# Redesigning a nanobody against a DUF5615 protein

The target is a DUF5615 domain-containing protein from Pseudomonadota.

Target sequence: MKLLLDENLSRRMLPSLEMDFPGSSQVALLGLEQVSDRRIWEYTKQRDYVIVTKDEDFHDLQAAWGYPPKVILLAMGNGSNQSIVQALCNSAEQLKRSLEDERIGLVELI

Starting nanobody, numbered sequentially: QLQLVESGGGLVQPGGSLRLSCEASGFIDDIFSMGWYRQAPGKQRELVAFILGGVLKIYADSVKGRFTISRDNAKNTVYLQMNSLRPEDTAIYYCAKLRPGEDNPFNEANLYWGKGTPVTVSS

Predicted complex (target, then binder):
């Protein structure tokens, strides 16, 4: 499972995510920082990314446009980069298992 | 002998709200992996909302934005706040808890089950 971090998440997390989520990236590194949400949606669908975001509006985007892509919503409050990496890595197997189910498009990490 | 006791079900009008509670007693560990499932007449039981490992919340697509799962560790209780209820939410709602060492809430064989509490949404 490879992750795409949205623009509000630091690309500095990527080295620490490589072991559990090989091939992960961030929107700025893919040239997606100034494109529409729809274009990001189509790109992530075609490249088999799971979106990681703090933006709760992704509930509405996924309702309108469906999945894939699937979404991990960070609902952890004021998390540091290190705490976010730790939460993702500690939950990696549970995230993979939950998001393999066809009936689940989004999970909240708390 | 774990017991899961649901409460808070009943009859409510469309657009209304209910809060379900599930108290765990006779416990063997903790309430970190517990949630709610429902079974409507003639349908398979489905996951509604689940807290996994105390850190992941999983919601069925049909309830996202309307239902909220929460827990109170001091009371060994998990709640389901159900808002904006619709007739299609009518079902028997079951509390469930993962067996120790299990982490897949979609494998129903790995769950301990409550007896269920009926919810009817009808005008």
């Amino acid at each position: 499972m490879k992750l795409l971090l949205d623009e509000n998440l630091s690309r500095r997390m990527l080295p620490s995510l490589e072991m559990d989520f090989p091939g992960s990236s961030q929107v700025a590194l893919l040239g997606l920082e100034q494109v529409s949400d729809r274009r990001i949606w189509e790109y992530t669908k075609q490249r088999d990314y799971v979106i990681v975001t703090k933006d709760e509006d992704f509930h509405d985007l996924q309702a309108a446009w469906g999945y894939p892509p699937k979404v991990i919503l960070l609902a952890m409050g004021n998390g540091s980069n290190q705490s976010i990496v730790q939460a993702l890595c500690n939950s990696a197997e549970q995230l993979k298992r939950s998001l393999e189910d066809e009936r689940i498009g989004l999970v909240e990490l708390i | 002998q774990l017991q899961l006791v649901e409460s808070g079900g009943g009859l409510v009008q469309p657009g209304g709200s209910l809060r379900l509670s599930c108290e765990a007693s006779g416990f063997i560990d903790d309430i970190f992996s517990m949630g709610w499932y429902r079974q409507a007449p003639g349908k398979q039981r489905e996951l509604v909302a689940f807290i996994l490992g105390g850190v992941l919340k999983i919601y069925a697509d049909s309830v996202k934005g309307r239902f909220t799962i929460s827990r109170d560790n001091a009371k060994n209780t998990v709640y389901l706040q159900m808002n904006s209820l619709r007739p299609e939410d009518t079902a028997i709602y079951y509390c469930a808890k993962l067996r120790p060492g299990e982490d897949n809430p979609f494998n129903e064989a790995n769950l301990y089950w409550g007896k269920g509490t009926p919810v009817t949404v009808s005008s």

All structures and outcomes here are predictions from a model, and none has been tested by experiment.

## Trial 1: L56M

L56M, in the binder's CDR2, is predicted to be neutral. Leu56 rests against target Gln94 and Leu95 on a helix and Leu109 on a strand. The longer, more flexible methionine keeps these neighbours and reaches target Val107 too. This largely hydrophobic patch seems to accept either side chain, and the starting design stays.

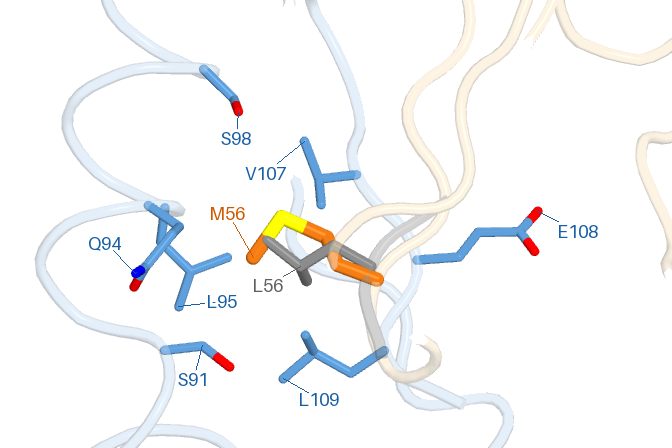
L56M is shown with the old side chain in gray, the new one in orange, and target residues including Gln94, Leu95, Val107 and Leu109 in blue. Here and below, any dashes link polar atoms that lie close in one sampled model; the text goes by what most predictions agree on, which may be fewer bonds.

## Trial 2: V55T, L56M, D103N and F106L

With V55T, L56M, D103N and F106L together, the modelled interface improves. In CDR2, Thr55 keeps valine's backbone hydrogen bond to target Ile110, and Met56 again reaches target Val107. In CDR3, Asn103 trades aspartate's salt bridge with target Arg97 for hydrogen bonds to Arg97 and Gln94. Binder Leu106 lies against target Asp101 and Ile104, as phenylalanine did.

No single substitution can take the credit, and all four are carried forward.

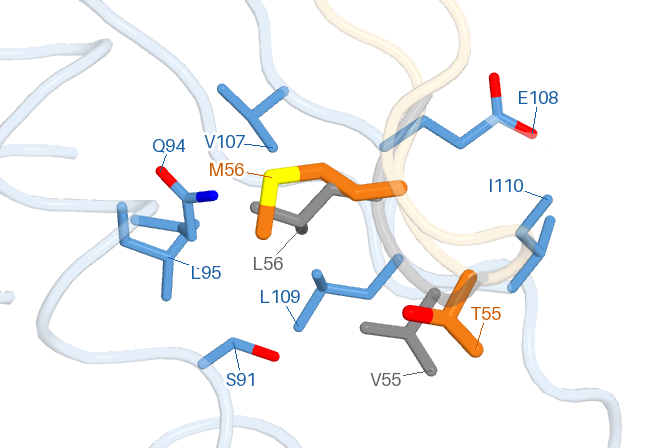
L56M and V55T are shown beside target Gln94, Leu95, Val107, Leu109 and Ile110.

## Trial 3: G53D and N104R

G53D and N104R are jointly predicted to improve binding. Binder Asp53 grazes target Gln94, where glycine made no steady contact, while Arg104 in CDR3 takes over asparagine's packing against target Arg97. The long, positive arginine may suit the nearby target Glu100, though its effect is not separated from that of Asp53. Both join the best design so far.

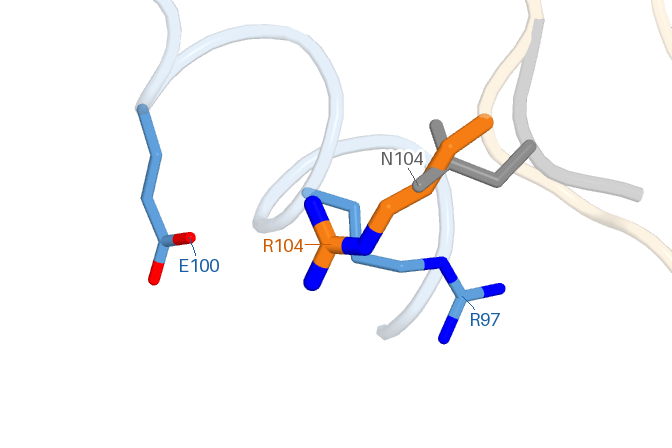
N104R is shown with target Arg97 and Glu100.

## Trial 4: M56I and K57W

The pair M56I and K57W ranks far worse than the best design so far and is dropped. Binder Ile56 gains target Ser91 but loses Leu109. Binder Trp57 retains lysine's backbone hydrogen bond to target Glu108 and its packing on Ile110.

Further away, binder Ile58 loses contact with target Val107, and framework Lys64 loses its hydrogen bond to target Gln62. The bulky ring may shift how the nanobody sits, although either substitution could contribute.

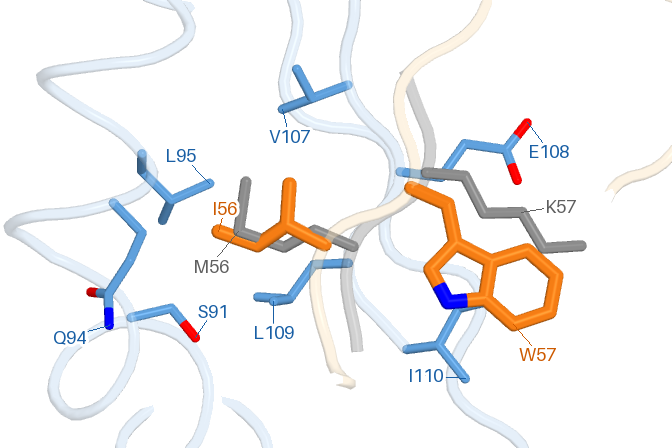
M56I and K57W are shown among target Ser91, Leu95, Glu108, Leu109 and Ile110.

## Trial 5: L52G and G54R

L52G with G54R makes the design much less likely to bind, by the model. Before the change, binder Leu52 leans on target Gln94 and binder Gly54 skims target Ile110. Afterwards the nanobody cannot be placed reliably, so there are no new contacts to interpret. Removing one side chain and adding a large one at a glycine might disturb the CDR2 turn. Neither is kept.

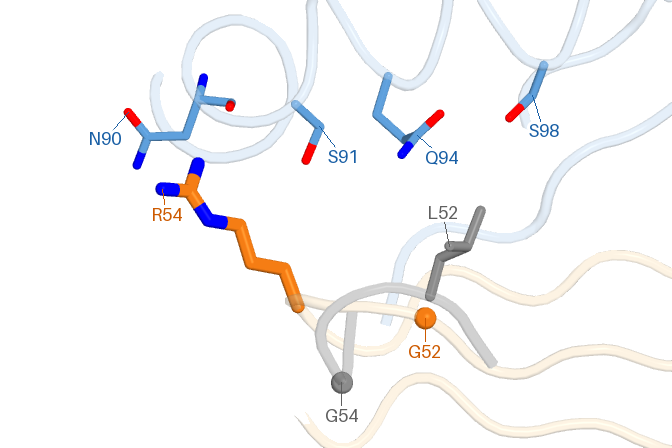
L52G and G54R are laid onto the earlier design's pose, near target Asn90, Ser91, Gln94 and Ser98.

## Trial 6: T55I, M56I, L106F and A109D

Combining T55I, M56I, L106F and A109D is predicted to be deleterious. Binder Ile55 adds packing on target Ser91 and Gln94, and binder Phe106 adds target Asp101, but Ile56 falls short of target Leu109. Binder position 109 has no steady contact either way.

Target Gln94 also loses its contacts with binder Leu52 and Asn103, so new packing may come at the expense of old. The set is discarded.

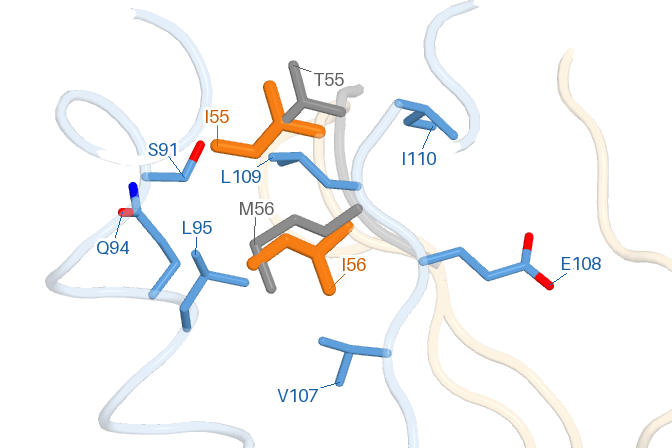
T55I and M56I are shown near target Ser91, Gln94, Leu95, Leu109 and Ile110.

## Trial 7: M56I, N103D, R104N and L106F

Under M56I, N103D, R104N and L106F, which return CDR3 to its starting sequence while altering CDR2, the modelled interface deteriorates. Binder Asp103 recovers the salt bridge to target Arg97, but Asn104 loses arginine's hold on that residue. Binder Ile56 again misses target Leu109, and Phe106 adds target Asp101. The restored charge pair apparently cannot offset the rest, and none of the four is retained.

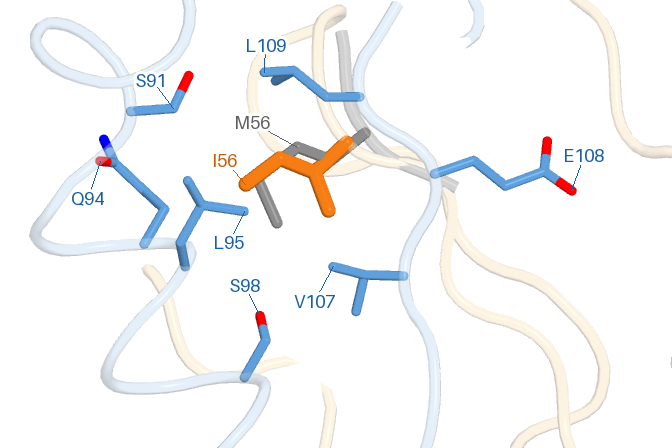
M56I is shown among target Ser91, Gln94, Leu95, Val107 and Leu109.

## Trial 8: T55V, K57Y, I58Y and N103D

T55V, K57Y, I58Y and N103D are together predicted to impair binding severely, and are rejected. The model finds no trustworthy arrangement of the complex. In the best design so far, binder Thr55 and Lys57 pair their backbones with target Ile110 and Glu108, while binder Ile58 fits against target Ile104 and Val107. Two adjacent tyrosines may be too bulky for this close approach, but the cause is not isolated.

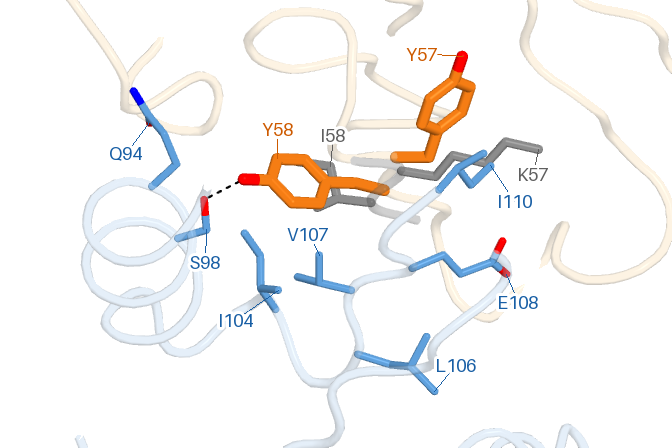
K57Y and I58Y are shown with target Ile104, Val107, Glu108 and Ile110.

## Trial 9: K57H

K57H alone ranks worse. Like lysine, histidine makes the backbone hydrogen bond to target Glu108 and lies against Ile110, so the contacts do not explain the loss. A rigid aromatic ring may fit less comfortably here than an aliphatic chain. The binder keeps Lys57.

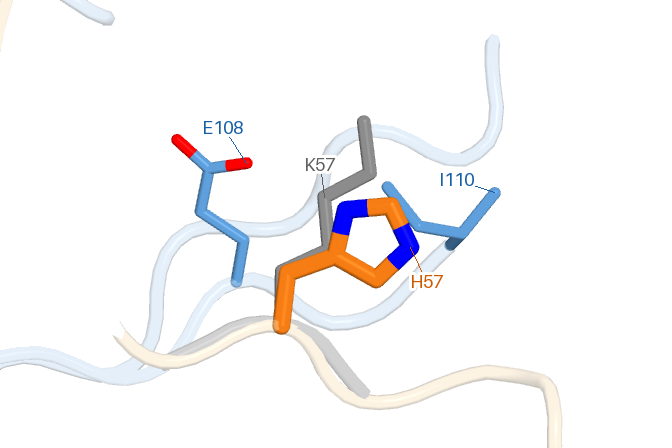
K57H is shown beside target Glu108 and Ile110.

## Trial 10: L106F

On its own, L106F is predicted to impair binding. Binder Leu106 sits against Arg103 and Ile104 of a target loop, and phenylalanine touches both plus Asp101. Touching more residues need not mean fitting better: the loop appears to prefer the smaller leucine, which stays. This substitution may also account for part of the losses in trials 6 and 7.

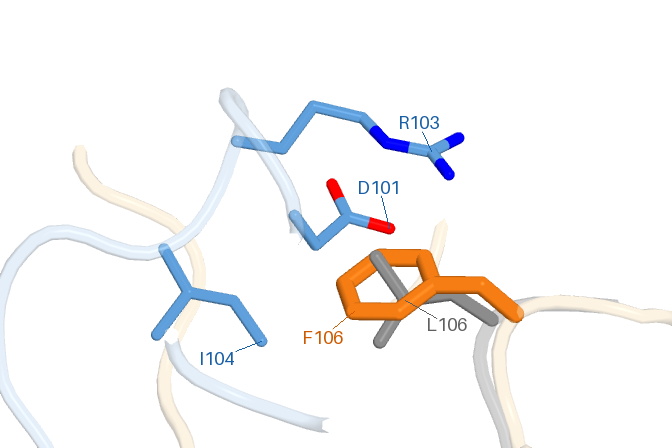
L106F is shown against target Asp101, Arg103 and Ile104.

## Trial 11: D53S

With D53S, the nanobody is less likely to bind, by the model. Binder Asp53 only brushes target Gln94, and serine makes no lasting contact. So faint an interaction hardly explains the result; aspartate might instead help through its charge or the shape of CDR2. Asp53 is retained.

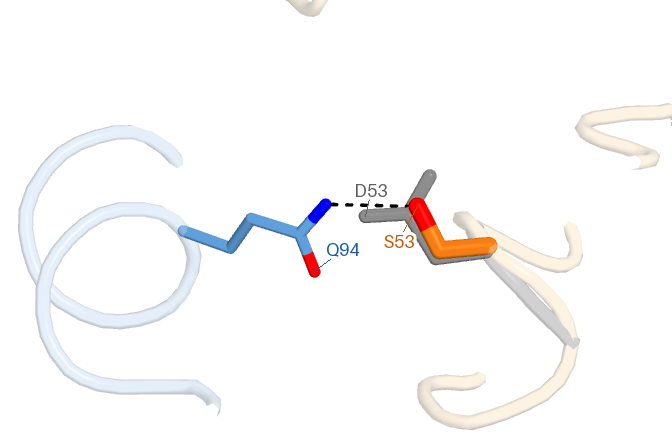
D53S is shown near target Gln94.

## Trial 12: G54L

G54L is predicted to be deleterious. Both glycine and leucine scarcely reach target Ile110, but contacts shift elsewhere. Binder Tyr59 gains backbone hydrogen bonds to target Gly105 and Leu106, while binder Ile58 and Asp61 lose target Val107 and Tyr67, respectively. Glycine allows backbone angles that other residues resist, so replacing it may reshape the turn and reseat the binder. Gly54 stays.

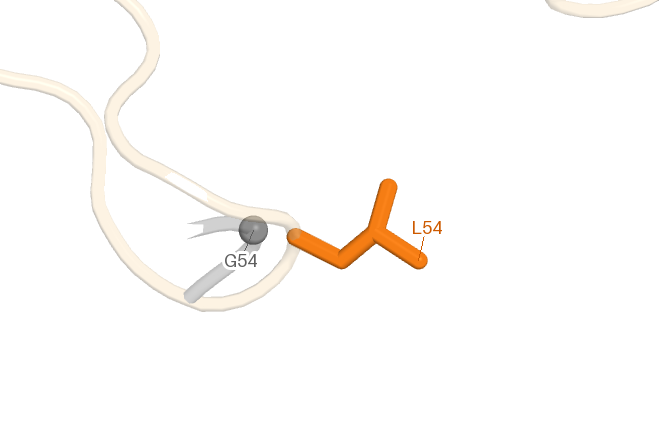
G54L is shown with no target residue close enough to be drawn.

## Trial 13: K57Y

The modelled interface deteriorates sharply with K57Y, which is not kept. Tyrosine preserves the contacts with target Glu108 and Ile110, but neighbouring binder Ile58 loses target Val107, as it did in the tryptophan variant. Together with histidine, this suggests that aromatic rings fit poorly at position 57. K57Y could also explain much of trial 8.

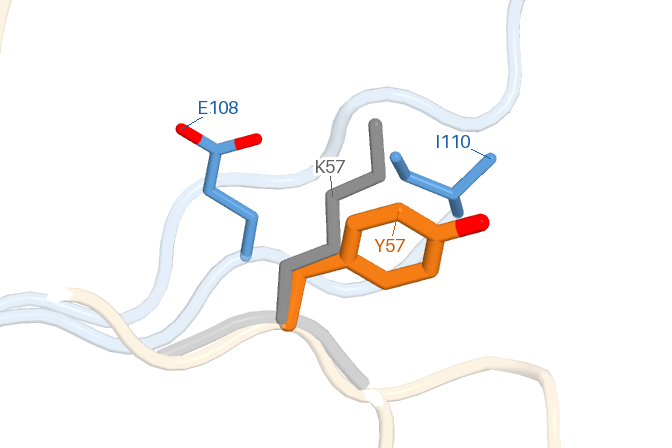
K57Y is shown next to target Glu108 and Ile110.

## Trial 14: D30S, M56I, K57I and N103D

The combination of D30S, M56I, K57I and N103D ranks about level with the best design so far, which stands. Position 30 in CDR1 has no steady target contact before or after. Binder Ile56 exchanges target Leu109 for Ser91, binder Ile57 keeps lysine's contacts, and binder Asp103 forms the salt bridge to target Arg97.

Ile56 and Asp103 are thus tolerated in this setting despite appearing in poorer designs, although gains and losses could be cancelling.

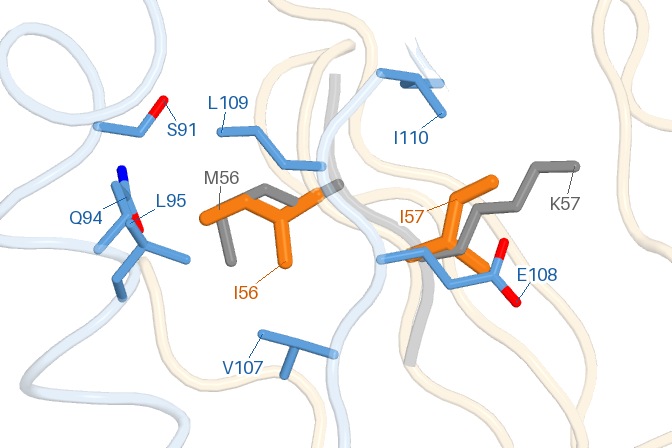
M56I and K57I are shown with target Ser91, Leu95, Glu108, Leu109 and Ile110.

## Trial 15: L52I

L52I is predicted to be beneficial. Isoleucine rests on target Gln94 as leucine did, and the gains appear in CDR3. Binder Asn103 adds a backbone hydrogen bond with target Arg97, while binder Leu106 adds one with target Arg103 and packs against Asp101. Isoleucine branches closer to the backbone, a shape that may let CDR3 settle more closely on the target. It is carried forward.

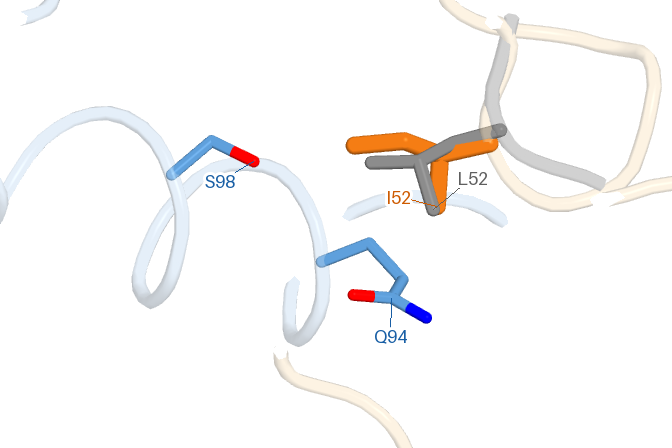
L52I is shown beside target Gln94 and Ser98.

## Trial 16: K57I

Added to the Ile52 design, K57I is predicted to be neutral. The backbone hydrogen bond to target Glu108 and the packing on Ile110 persist, though the newly gained CDR3 hydrogen bonds disappear. A positive charge at binder position 57 therefore seems dispensable, even beside a glutamate. With nothing gained, lysine remains.

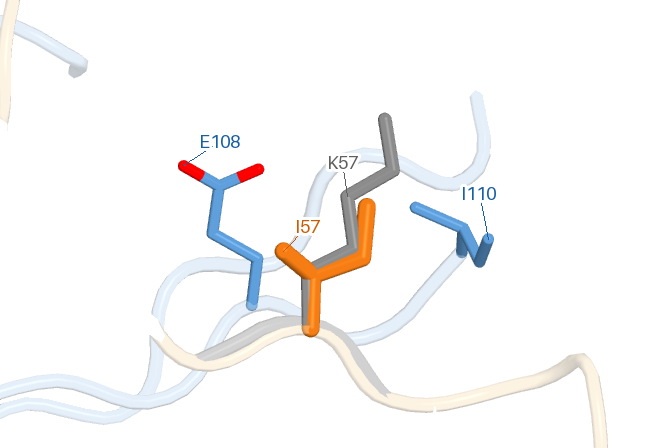
K57I is shown with target Glu108 and Ile110.

## Trial 17: D53R and Y59N

Together, D53R and Y59N rank worse and are set aside. Binder Arg53 touches target Gln94 as lightly as aspartate did. Binder Asn59 keeps tyrosine's faint contact with target Ile104 but not that with Glu108. Binder Arg104 now has its charge close to that of target Arg97, so repulsion may contribute, though neither substitution can be singled out.

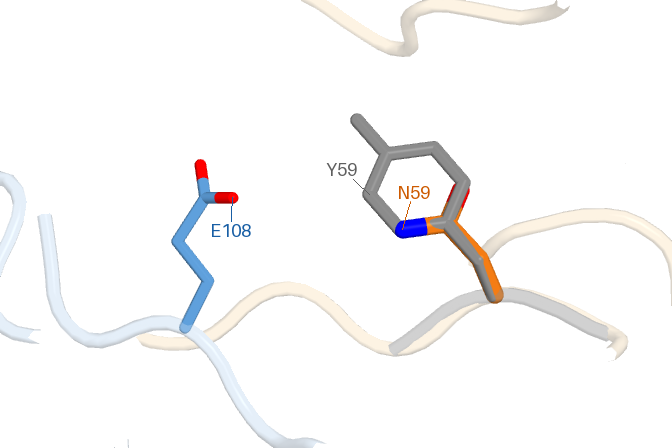
Y59N is shown near target Glu108.

## Trial 18: I52W, Y59W, R104G and L106F

I52W, Y59W, R104G and L106F are predicted to be strongly deleterious as a group. Binder Trp52 extends from target Gln94 to Arg97, while binder Trp59 makes only glancing contacts. Binder Gly104 gives up both arginine's packing on target Arg97 and the salt bridge it makes to Glu100 in the best design so far.

Binder Phe106 moves from target Asp101 and Arg103 toward Arg97 and Ser98, losing a backbone hydrogen bond. Added bulk and a missing anchor plausibly displace CDR3, and the set is dropped.

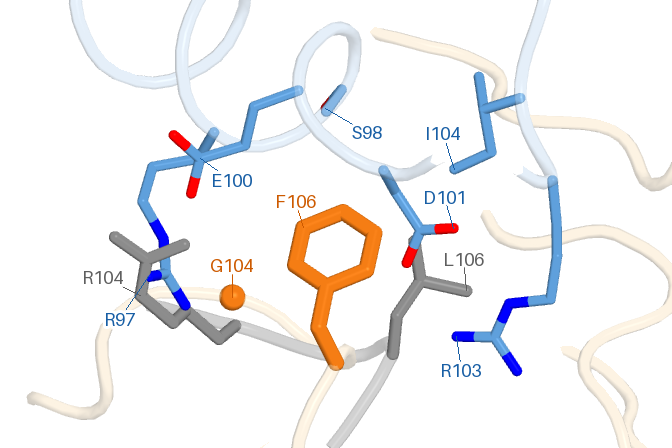
R104G and L106F are shown with target Arg97, Ser98, Glu100, Asp101, Arg103 and Ile104.

## The final design and what the target wants

The best design overall comes from trial 15 and carries L52I, G53D, V55T, L56M, D103N, N104R and F106L. It ranks far better than the start, and its interface is predicted with confidence.

Final sequence: QLQLVESGGGLVQPGGSLRLSCEASGFIDDIFSMGWYRQAPGKQRELVAFIIDGTMKIYADSVKGRFTISRDNAKNTVYLQMNSLRPEDTAIYYCAKLRPGENRPLNEANLYWGKGTPVTVSS

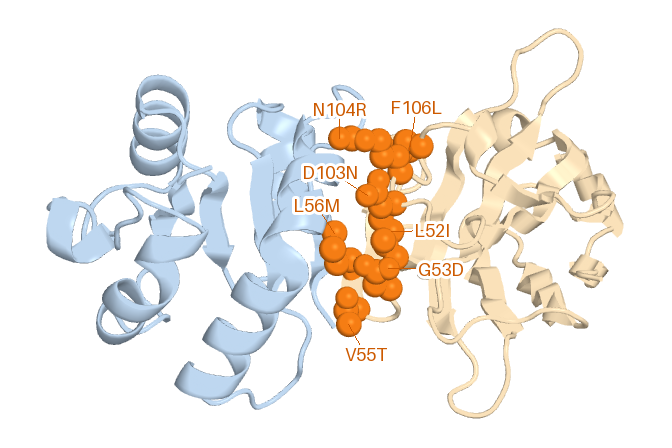
The whole final complex shows the target in pale blue and the binder in pale orange, with side chains that differ from the start as orange spheres.

The predictions favor a CDR2 that pairs its backbone with target Glu108 and Ile110, through binder positions 57 and 55. Around this they favor non-aromatic hydrophobic side chains: Ile52 on target Gln94, Met56 on target Gln94, Leu95 and Val107, and Ile58 on target Ile104 and Val107. Leucine at 56 and isoleucine at 57 each perform comparably where tried alone. Framework Asp61 and Lys64 add hydrogen bonds to target Tyr67 and Gln62.

In CDR3, the favored combination is a polar Asn103 against target Arg97, a long, positive Arg104 reaching target Glu100, and Leu106 on the target loop from Asp101 to Ile104.

The predictions argue against aromatic rings at binder position 57 and phenylalanine at 106. They also favor keeping Asp53 and Gly54, which matter despite hardly touching the target. Added contacts alone are a poor guide here, and the model appears to prefer side chains that let CDR2 and CDR3 seat together.